# Fitting a helical minibinder to a guanyltransferase domain

The starting design is an 84-residue minibinder that lays helices 1 and 3 across strands and loops of its target, a mannose-1-phosphate guanyltransferase C-terminal domain-containing protein from Pentapetalae.

Target: MVLPGFWMDIVDESAKIGEGCLIGPHVAIGSGCIVESGVRLSRCTLMRGVHVKKHACISTSIIGWHSTVGQWARVENMTILGKDVHVRDEIYSNGGVVLPHKEIKSNILNSEIVM

Starting binder: LYSEYYEFREFAENFKRKMRKILRKAERNGYSKKKIKKARRMINEMERRMIRMMRRMRRRGSSSATRVIIDITEMLEGILELAA

Structure prediction before any mutation:
């Protein structure tokens, strides 16, 4: 058992995790990721170079390479972000699928595809 | 064991559904035949890997699915790149 209570958690050693974060279960964090303080992660994958800002909450979602999740944002329910996607502060995503190189400035309330 | 299988199965079904949606939308948007064919091959490979993992989890129940999920995620991101 690699880590107690976290059967799917894999955190790359180069990732920077701020204080007060809650990580797990089923979390993968790639190299070079920055997870600021107060972030909550569960059942999600952060690809390399992802930046999750303070107090964001990510659950059951996939965050593509070099994407950013804003402060107090909530990303959940099989949200899938492509590469280089930037979610503004306080945005809520419920199952959105966002193609690469997009900035999300408004909530995604239903499993919509942003192309 | 049982919880792990159920969670992976739900993830896999949702994953497949979203992939098919992306492919259909790309087809409707007139994406190149070459890109569509490549994306379809990648989706088929992902499905095969998920099925193999589900079978392993049902038979053994001891293996972590994390590595398979990471591999599938990388393939998914590749499909999104093709659709962009």
């Amino acid at each position: 058992m690699v880590l107690p209570g976290f059967w799917m958690d894999i955190v790359d050693e180069s990732a920077k995790i701020g204080e007060g974060c809650l990580i797990g279960p089923h979390v993968a964090i790639g190299s070079g990721c920055i997870v600021e303080s107060g972030v909550r992660l569960s059942r999600c994958t952060l690809m390399r170079g992802v930046h999750v800002k303070k107090h964001a909450c990510i659950s059951t979602s996939i965050i593509g390479w070099h994407s950013t999740v804003g402060q107090w944002a909530r990303v959940e329910n099989m949200t899938i972000l492509g590469k280089d996607v930037h979610v503004r502060d306080e945005i809520y995503s419920n199952g959105g699928v966002v193609l690469p190189h997009k900035e999300i400035k408004s909530n995604i309330l239903n499993s919509e595809i942003v192309m | 064991l049982y919880s792990e299988y159920y969670e992976f199965r739900e993830f896999a079904e949702n994953f497949k559904r979203k992939m098919r949606k992306i492919l259909r939308k790309a087809e409707r948007n007139g994406y190149s035949k070459k890109k569509i064919k490549k994306a379809r091959r990648m989706i088929n490979e992902m499905e095969r890997r998920m099925i193999r993992m589900m079978r392993r989890m049902r038979r053994r129940g001891s293996s972590s699915a994390t590595r398979v999920i990471i591999d599938i995620t990388e393939m998914l991101e590749g499909i999104l790149e093709l659709a962009a």

Helix 1 runs from target W7 past M78 to M115, while helix 3 crosses target I10, M47, I62 and P100. All structures and binding effects here are a prediction model's presumably reasonable guesses, not measurements. Each mutant is made from, and compared with, the parent sequence, meaning the best binder so far.

## Along helices 1 and 3

Q: Binder I22 rests on target V97, and L80 on target P100. What follows from I to R at position 22 and L to M at position 80?

A: The pair is predicted to weaken binding greatly, leaving no reliable pose. Placing a charge against valine may be costly, though neither mutation is tested alone.

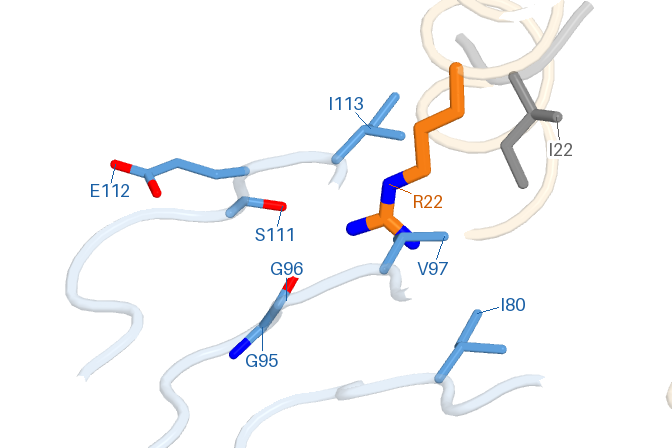
I to R at position 22, overlaid on the parent's pose near target V97 and I113, with the old side chain gray, the new orange and target residues blue. In every panel, a dashed line is a polar contact in that particular model; a bond that most other predictions lack is treated as absent in the text.

Q: What about F to D at position 15, N to W at 29, T to Q at 66 and E to Q at 81? The originals respectively touch target I62, graze M115, hydrogen-bond to M8's backbone and meet K83.

A: Predicted binding weakens sharply, and placement becomes uncertain. Burying aspartate beside isoleucine is one possible cause.

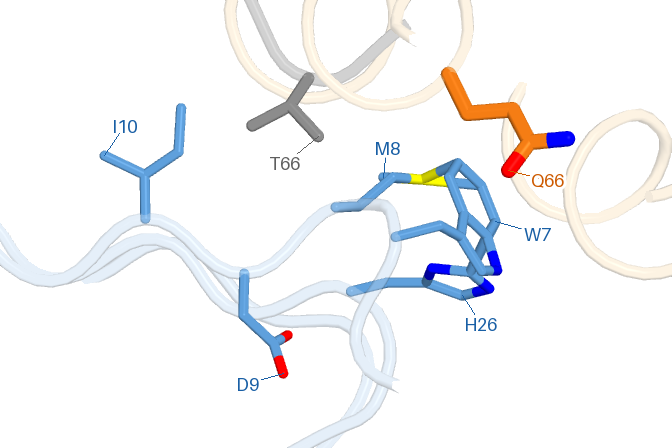
T to Q at position 66, overlaid on the parent's pose near target M8 and I10.

Q: Binder K18 lies across target M78, I80 and V97 and hydrogen-bonds to G95's backbone; binder E74 touches target M47. How do K to M at position 18 and E to D at 74 fare?

A: They are predicted to weaken binding severely, with no dependable pose. Methionine cannot donate lysine's hydrogen bond and aspartate is shorter than glutamate; either could matter.

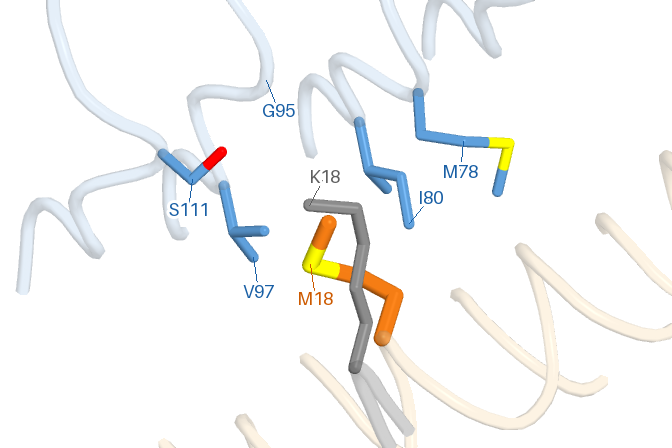
K to M at position 18, beside target M78, G95 and V97.

Q: What does I to L at position 22, the contact with target V97, do alone?

A: It is predicted to strengthen binding and enters the parent sequence. L22 now meets target I113 and M115, perhaps because leucine branches farther from the backbone.

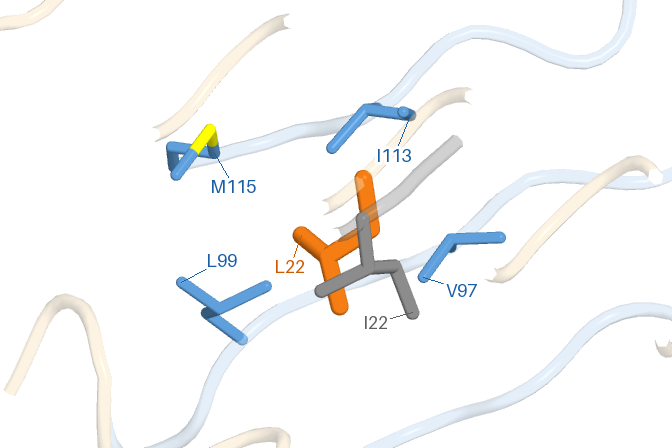
I to L at position 22, among target V97, I113 and M115.

Q: Binder K18 still bonds to target G95, while N29, I69 and A83 respectively brush target M115, graze T45 and touch L99. What of K to N at position 18, N to W at 29, I to L at 69 and A to R at 83?

A: Modelled binding weakens greatly, and no clear pose emerges. Asparagine may be too short to replace lysine, among other possible causes.

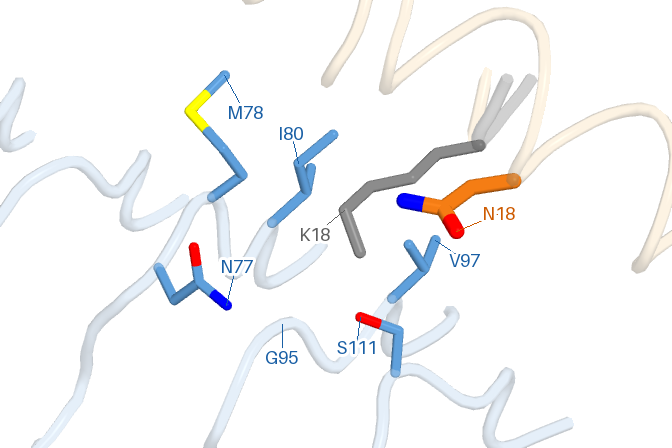
K to N at position 18, near target M78 and G95.

Q: Binder I70 sits against target I10 and A28. Does I to L at position 70 matter?

A: Predicted binding is about unchanged, so the parent stays. L70 only skims target T45, but new contacts elsewhere with target F6 and W7 may compensate.

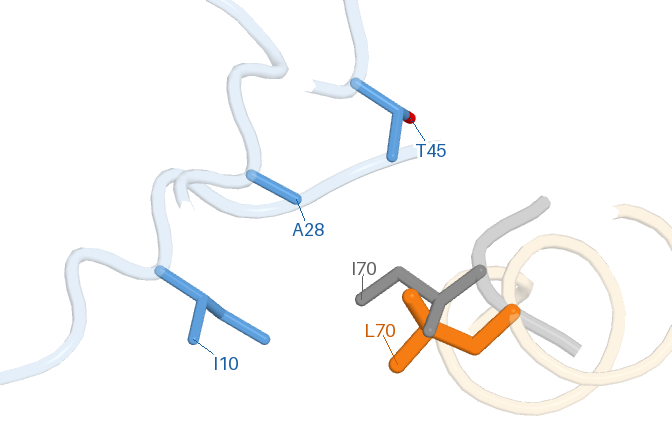
I to L at position 70, with target I10, A28 and T45.

## Around target M78 and I62

Q: Binder N14 touches target M78, and E77 touches target W65. What comes of N to R at position 14 and E to L at 77?

A: Together they are predicted to strengthen binding, and both carry forward. R14 keeps target M78 and hydrogen-bonds to target N77, including its backbone; binder L77 meets target G64 and W65. Arginine's reach, leucine's nonpolar surface or both may help.

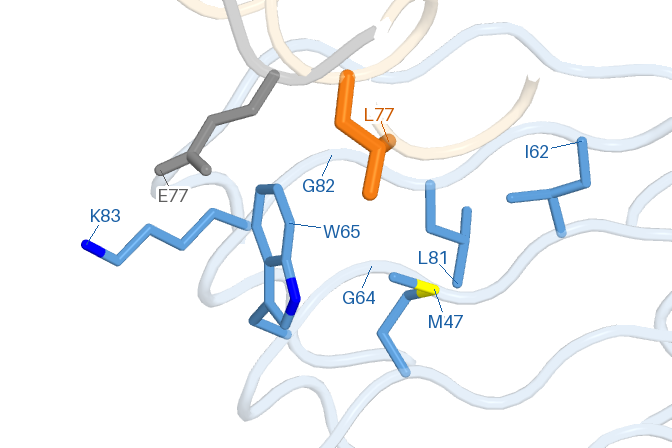
E to L at position 77, beside target G64 and W65.

Q: Binder F15, M19 and N29 lightly brush the target between M78 and M115, and E74 meets target M47. How about F to Y at position 15, M to H at 19, N to D at 29 and E to D at 74?

A: This mutant is predicted to weaken binding greatly and lacks a trustworthy pose. Added polarity may suit this greasy surface poorly.

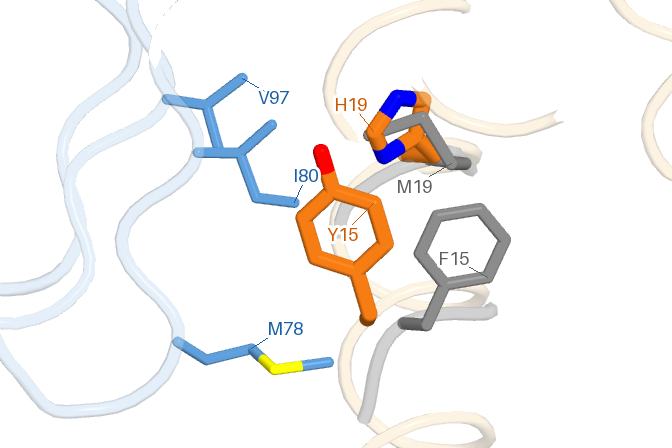
F to Y at position 15 and M to H at 19, overlaid on the parent's pose near target M78, I80 and V97.

Q: Binder F11 leans on target I62 and M78, and F15 grazes the latter. What happens with F to M at position 11 and F to V at 15?

A: Predicted binding strengthens, and both join the parent sequence. M11 retains target M78, V15 grazes it, and binder L80 gains target V97. Smaller nonpolar side chains may let the helices settle better.

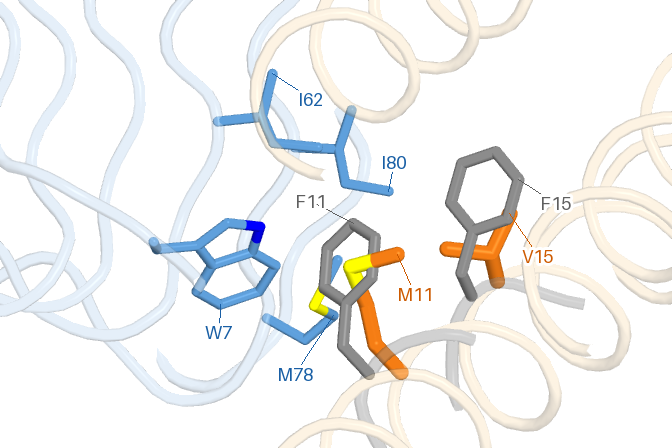
F to M at position 11 and F to V at 15, near target I62 and M78.

Q: Binder T66 now touches target I10. What does T to M at position 66 do?

A: It is predicted to leave binding much the same and is not kept. M66 also touches target I10, apparently adding little.

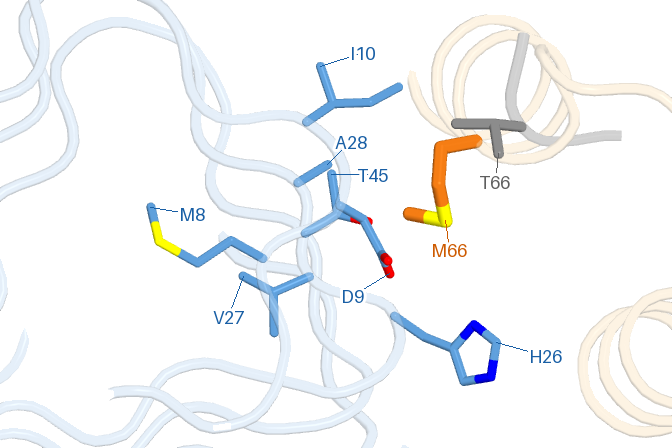
T to M at position 66, near target M8 and I10.

Q: Suppose T to M at position 66 comes with A to L at 26, T to H at 73 and L to V at 76. Binder A26 grazes target M115, T73 meets target M47 and I62, and L76 meets target I80. What then?

A: The set is predicted to strengthen binding, and all four carry forward. H73 hydrogen-bonds to target T45, M66 adds target A28, and L26 and V76 keep their predecessors' partners. The new bond may contribute, but no mutant isolates it.

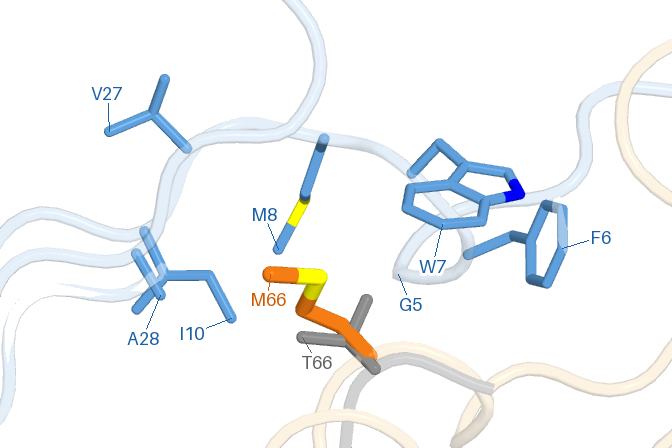
T to M at position 66, with target I10 and A28.

## Target V97 and the tail beyond

Q: Binder L1 has no steady partner, K25 touches target I113 and M115, V76 target I80, and L80 target V97. What of L to R at position 1, K to N at 25, V to K at 76 and L to V at 80?

A: Computed binding weakens drastically, with no convincing pose. A charge facing target I80, or shorter side chains nearby, could disrupt nonpolar packing.

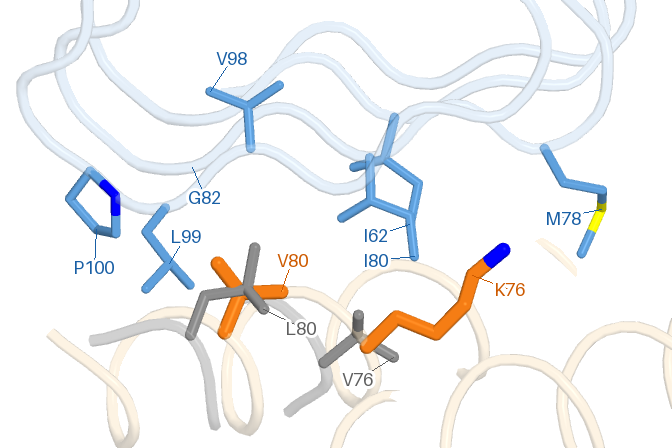
L to V at position 80 and V to K at 76, near target I80 and P100.

Q: Binder R14 and K18 hydrogen-bond to the backbones of target N77 and G95, respectively. How do R to Y at position 14 and K to Q at 18 compare?

A: They are predicted to weaken binding. Y14 takes over the bond to target G95 and touches M78 and S111, while Q18 keeps only target V97. Losing the bond to target N77 may contribute.

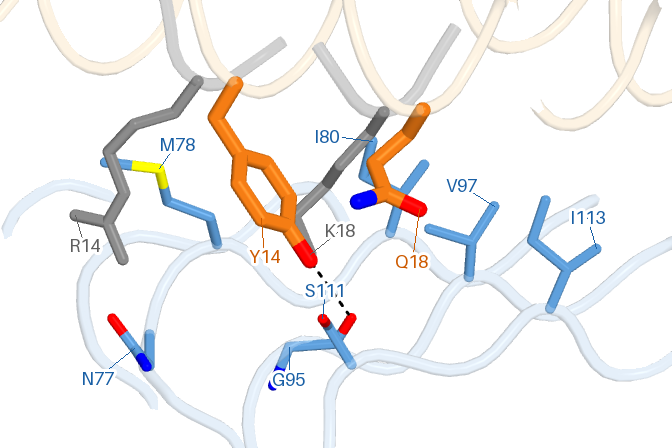
R to Y at position 14 and K to Q at 18, near target N77, G95 and V97.

Q: Binder K21 bonds to target S111's backbone and touches I113; binder N29 brushes target M115. What about K to A at position 21 and N to K at 29?

A: Predicted binding holds roughly level, and neither is kept. A21 scarcely reaches target I113, while K29 settles on target M115, possibly an even trade.

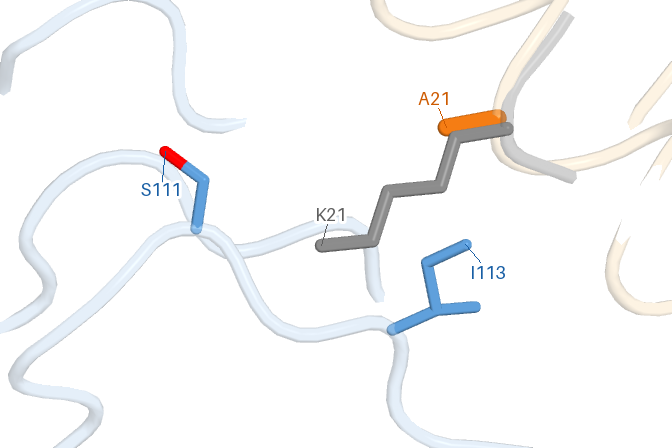
K to A at position 21, beside target S111 and I113.

## From target F6 across to P100

Q: Binder L1 lacks a steady contact, and M57 touches target F6. Do L to N at position 1 and M to Q at 57 matter?

A: Little change in binding is predicted, so the parent stands. N1 stays free and Q57 still meets target F6, which probably explains the tie.

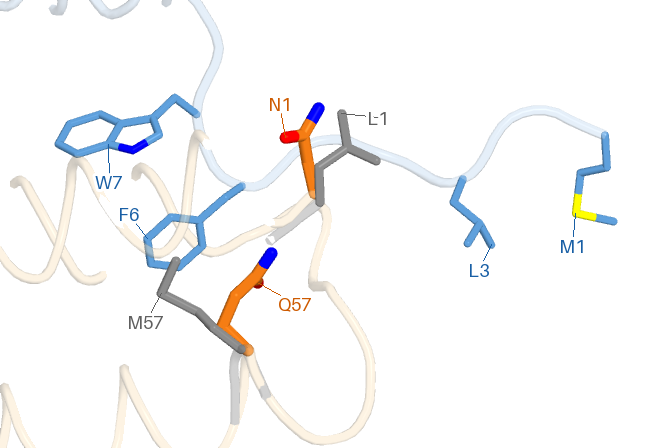
M to Q at position 57 and L to N at 1, with target L3, F6 and W7.

Q: Binder E4 lies against target F6 and W7, while A12 has no regular partner. What follows E to P at position 4 and A to T at 12?

A: Modelled binding stays similar, and neither carries forward. P4 keeps only target F6, T12 finds no partner and binder M11 loses target M78. The contacts don't explain the tie.

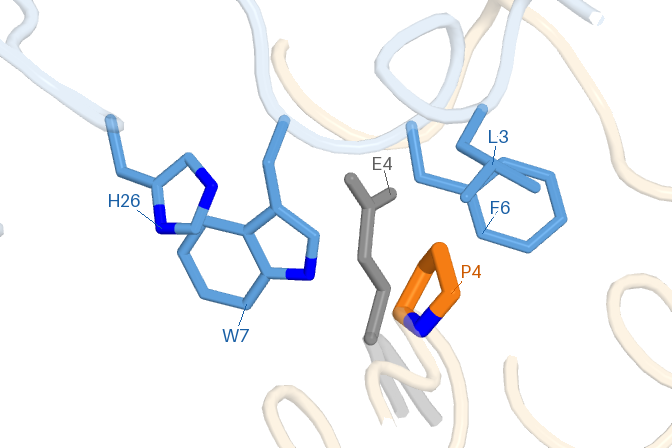
E to P at position 4, near target F6 and W7.

Q: What about F to V at position 8, A to L at 65, L to Y at 77 and A to L at 83? The originals respectively touch target W7, F6, the patch around W65, and L99.

A: They are predicted to weaken binding greatly. Y77 bonds to the backbones of target I63 and G64, but the other three lose or loosen their contacts, and binder M11 and R14 leave target M78. Those losses probably outweigh the bonds.

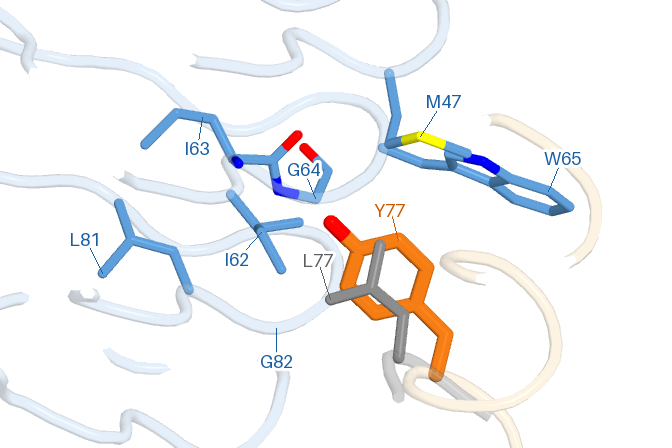
L to Y at position 77, among target I63, G64 and W65.

Q: Binder R14 bonds to target N77, V15 meets target M78, N29 grazes target M115 and L80 touches target V97. How do R to D at position 14, V to A at 15, N to D at 29 and L to F at 80 fare?

A: Predicted binding weakens steeply. F80 spreads over target I80, G82 and V97 through P100, but D14 loses target N77, and A15 and D29 make only glancing contact. Losses on helix 1, or crowding by phenylalanine, may dominate.

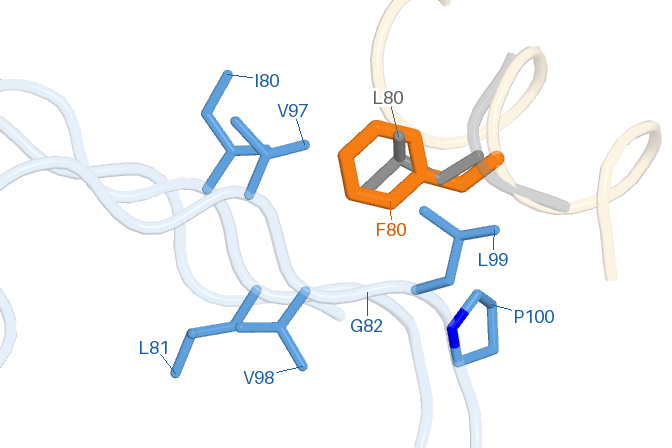
L to F at position 80, near target I80, V97 and P100.

Q: Binder L1 is free, E4 touches target F6 and W7, K18 bonds to target G95, and E81 meets target K83 and P100. What of L to V at position 1, E to R at 4, K to R at 18 and E to P at 81?

A: Binding is predicted to stay about the same, and the parent remains. R18 bonds to the backbones of target N77, M78 and G95, perhaps offsetting contact lost by R4 and P81. V1 stays free.

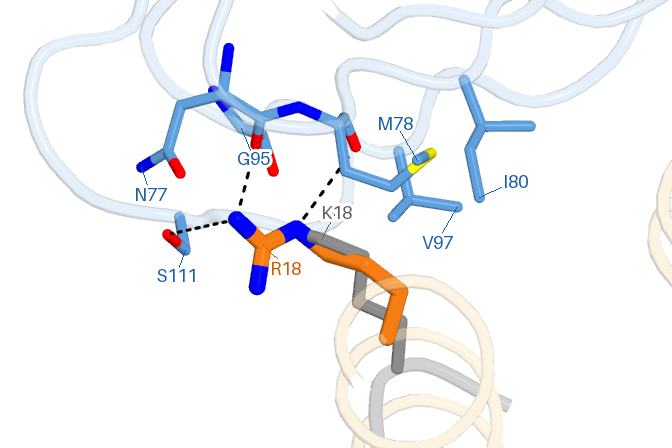
K to R at position 18, beside target N77, M78 and G95.

## The whole interface

The best design carries M11, R14, V15, L22, L26, M66, H73, V76 and L77, which together are predicted to strengthen binding greatly over the start, with a confidently modelled interface.

Final binder: LYSEYYEFREMAERVKRKMRKLLRKLERNGYSKKKIKKARRMINEMERRMIRMMRRMRRRGSSSAMRVIIDIHEMVLGILELAA

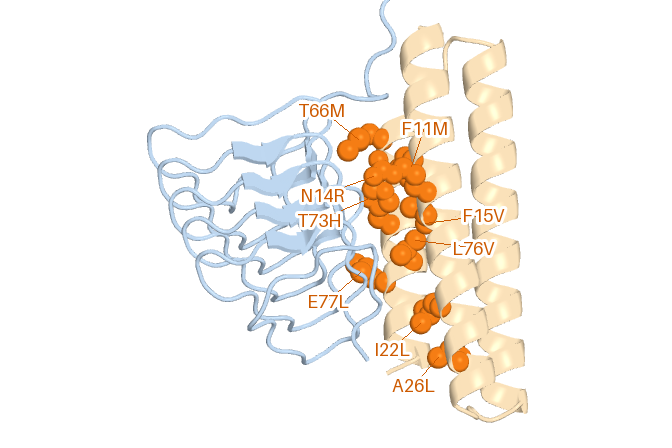
The final complex, with the target pale blue, the binder pale orange and mutated side chains as orange spheres.

On helix 1, the predictions favor long, positive hydrogen-bond donors at positions 14 and 18, reaching the backbone of target N77 and G95. They also favor moderately sized nonpolar side chains at 11 and 15 against target M78, and leucine at 22 by target I113.

On helix 3, they favor leucine at 77 beside target W65, aliphatic residues at 76 and 80 over target I80 and V97, and histidine at 73 by target T45 alongside methionine at 66. Most of these preferences come from combined mutations, so individual credit is uncertain.

Binder positions 1, 4 and 57 appear tolerant. The predictions argue against charges at 15, 22 or 76, against giving up the long donors at 14 and 18, and against gaining local contacts at the expense of those around target N77 and M78.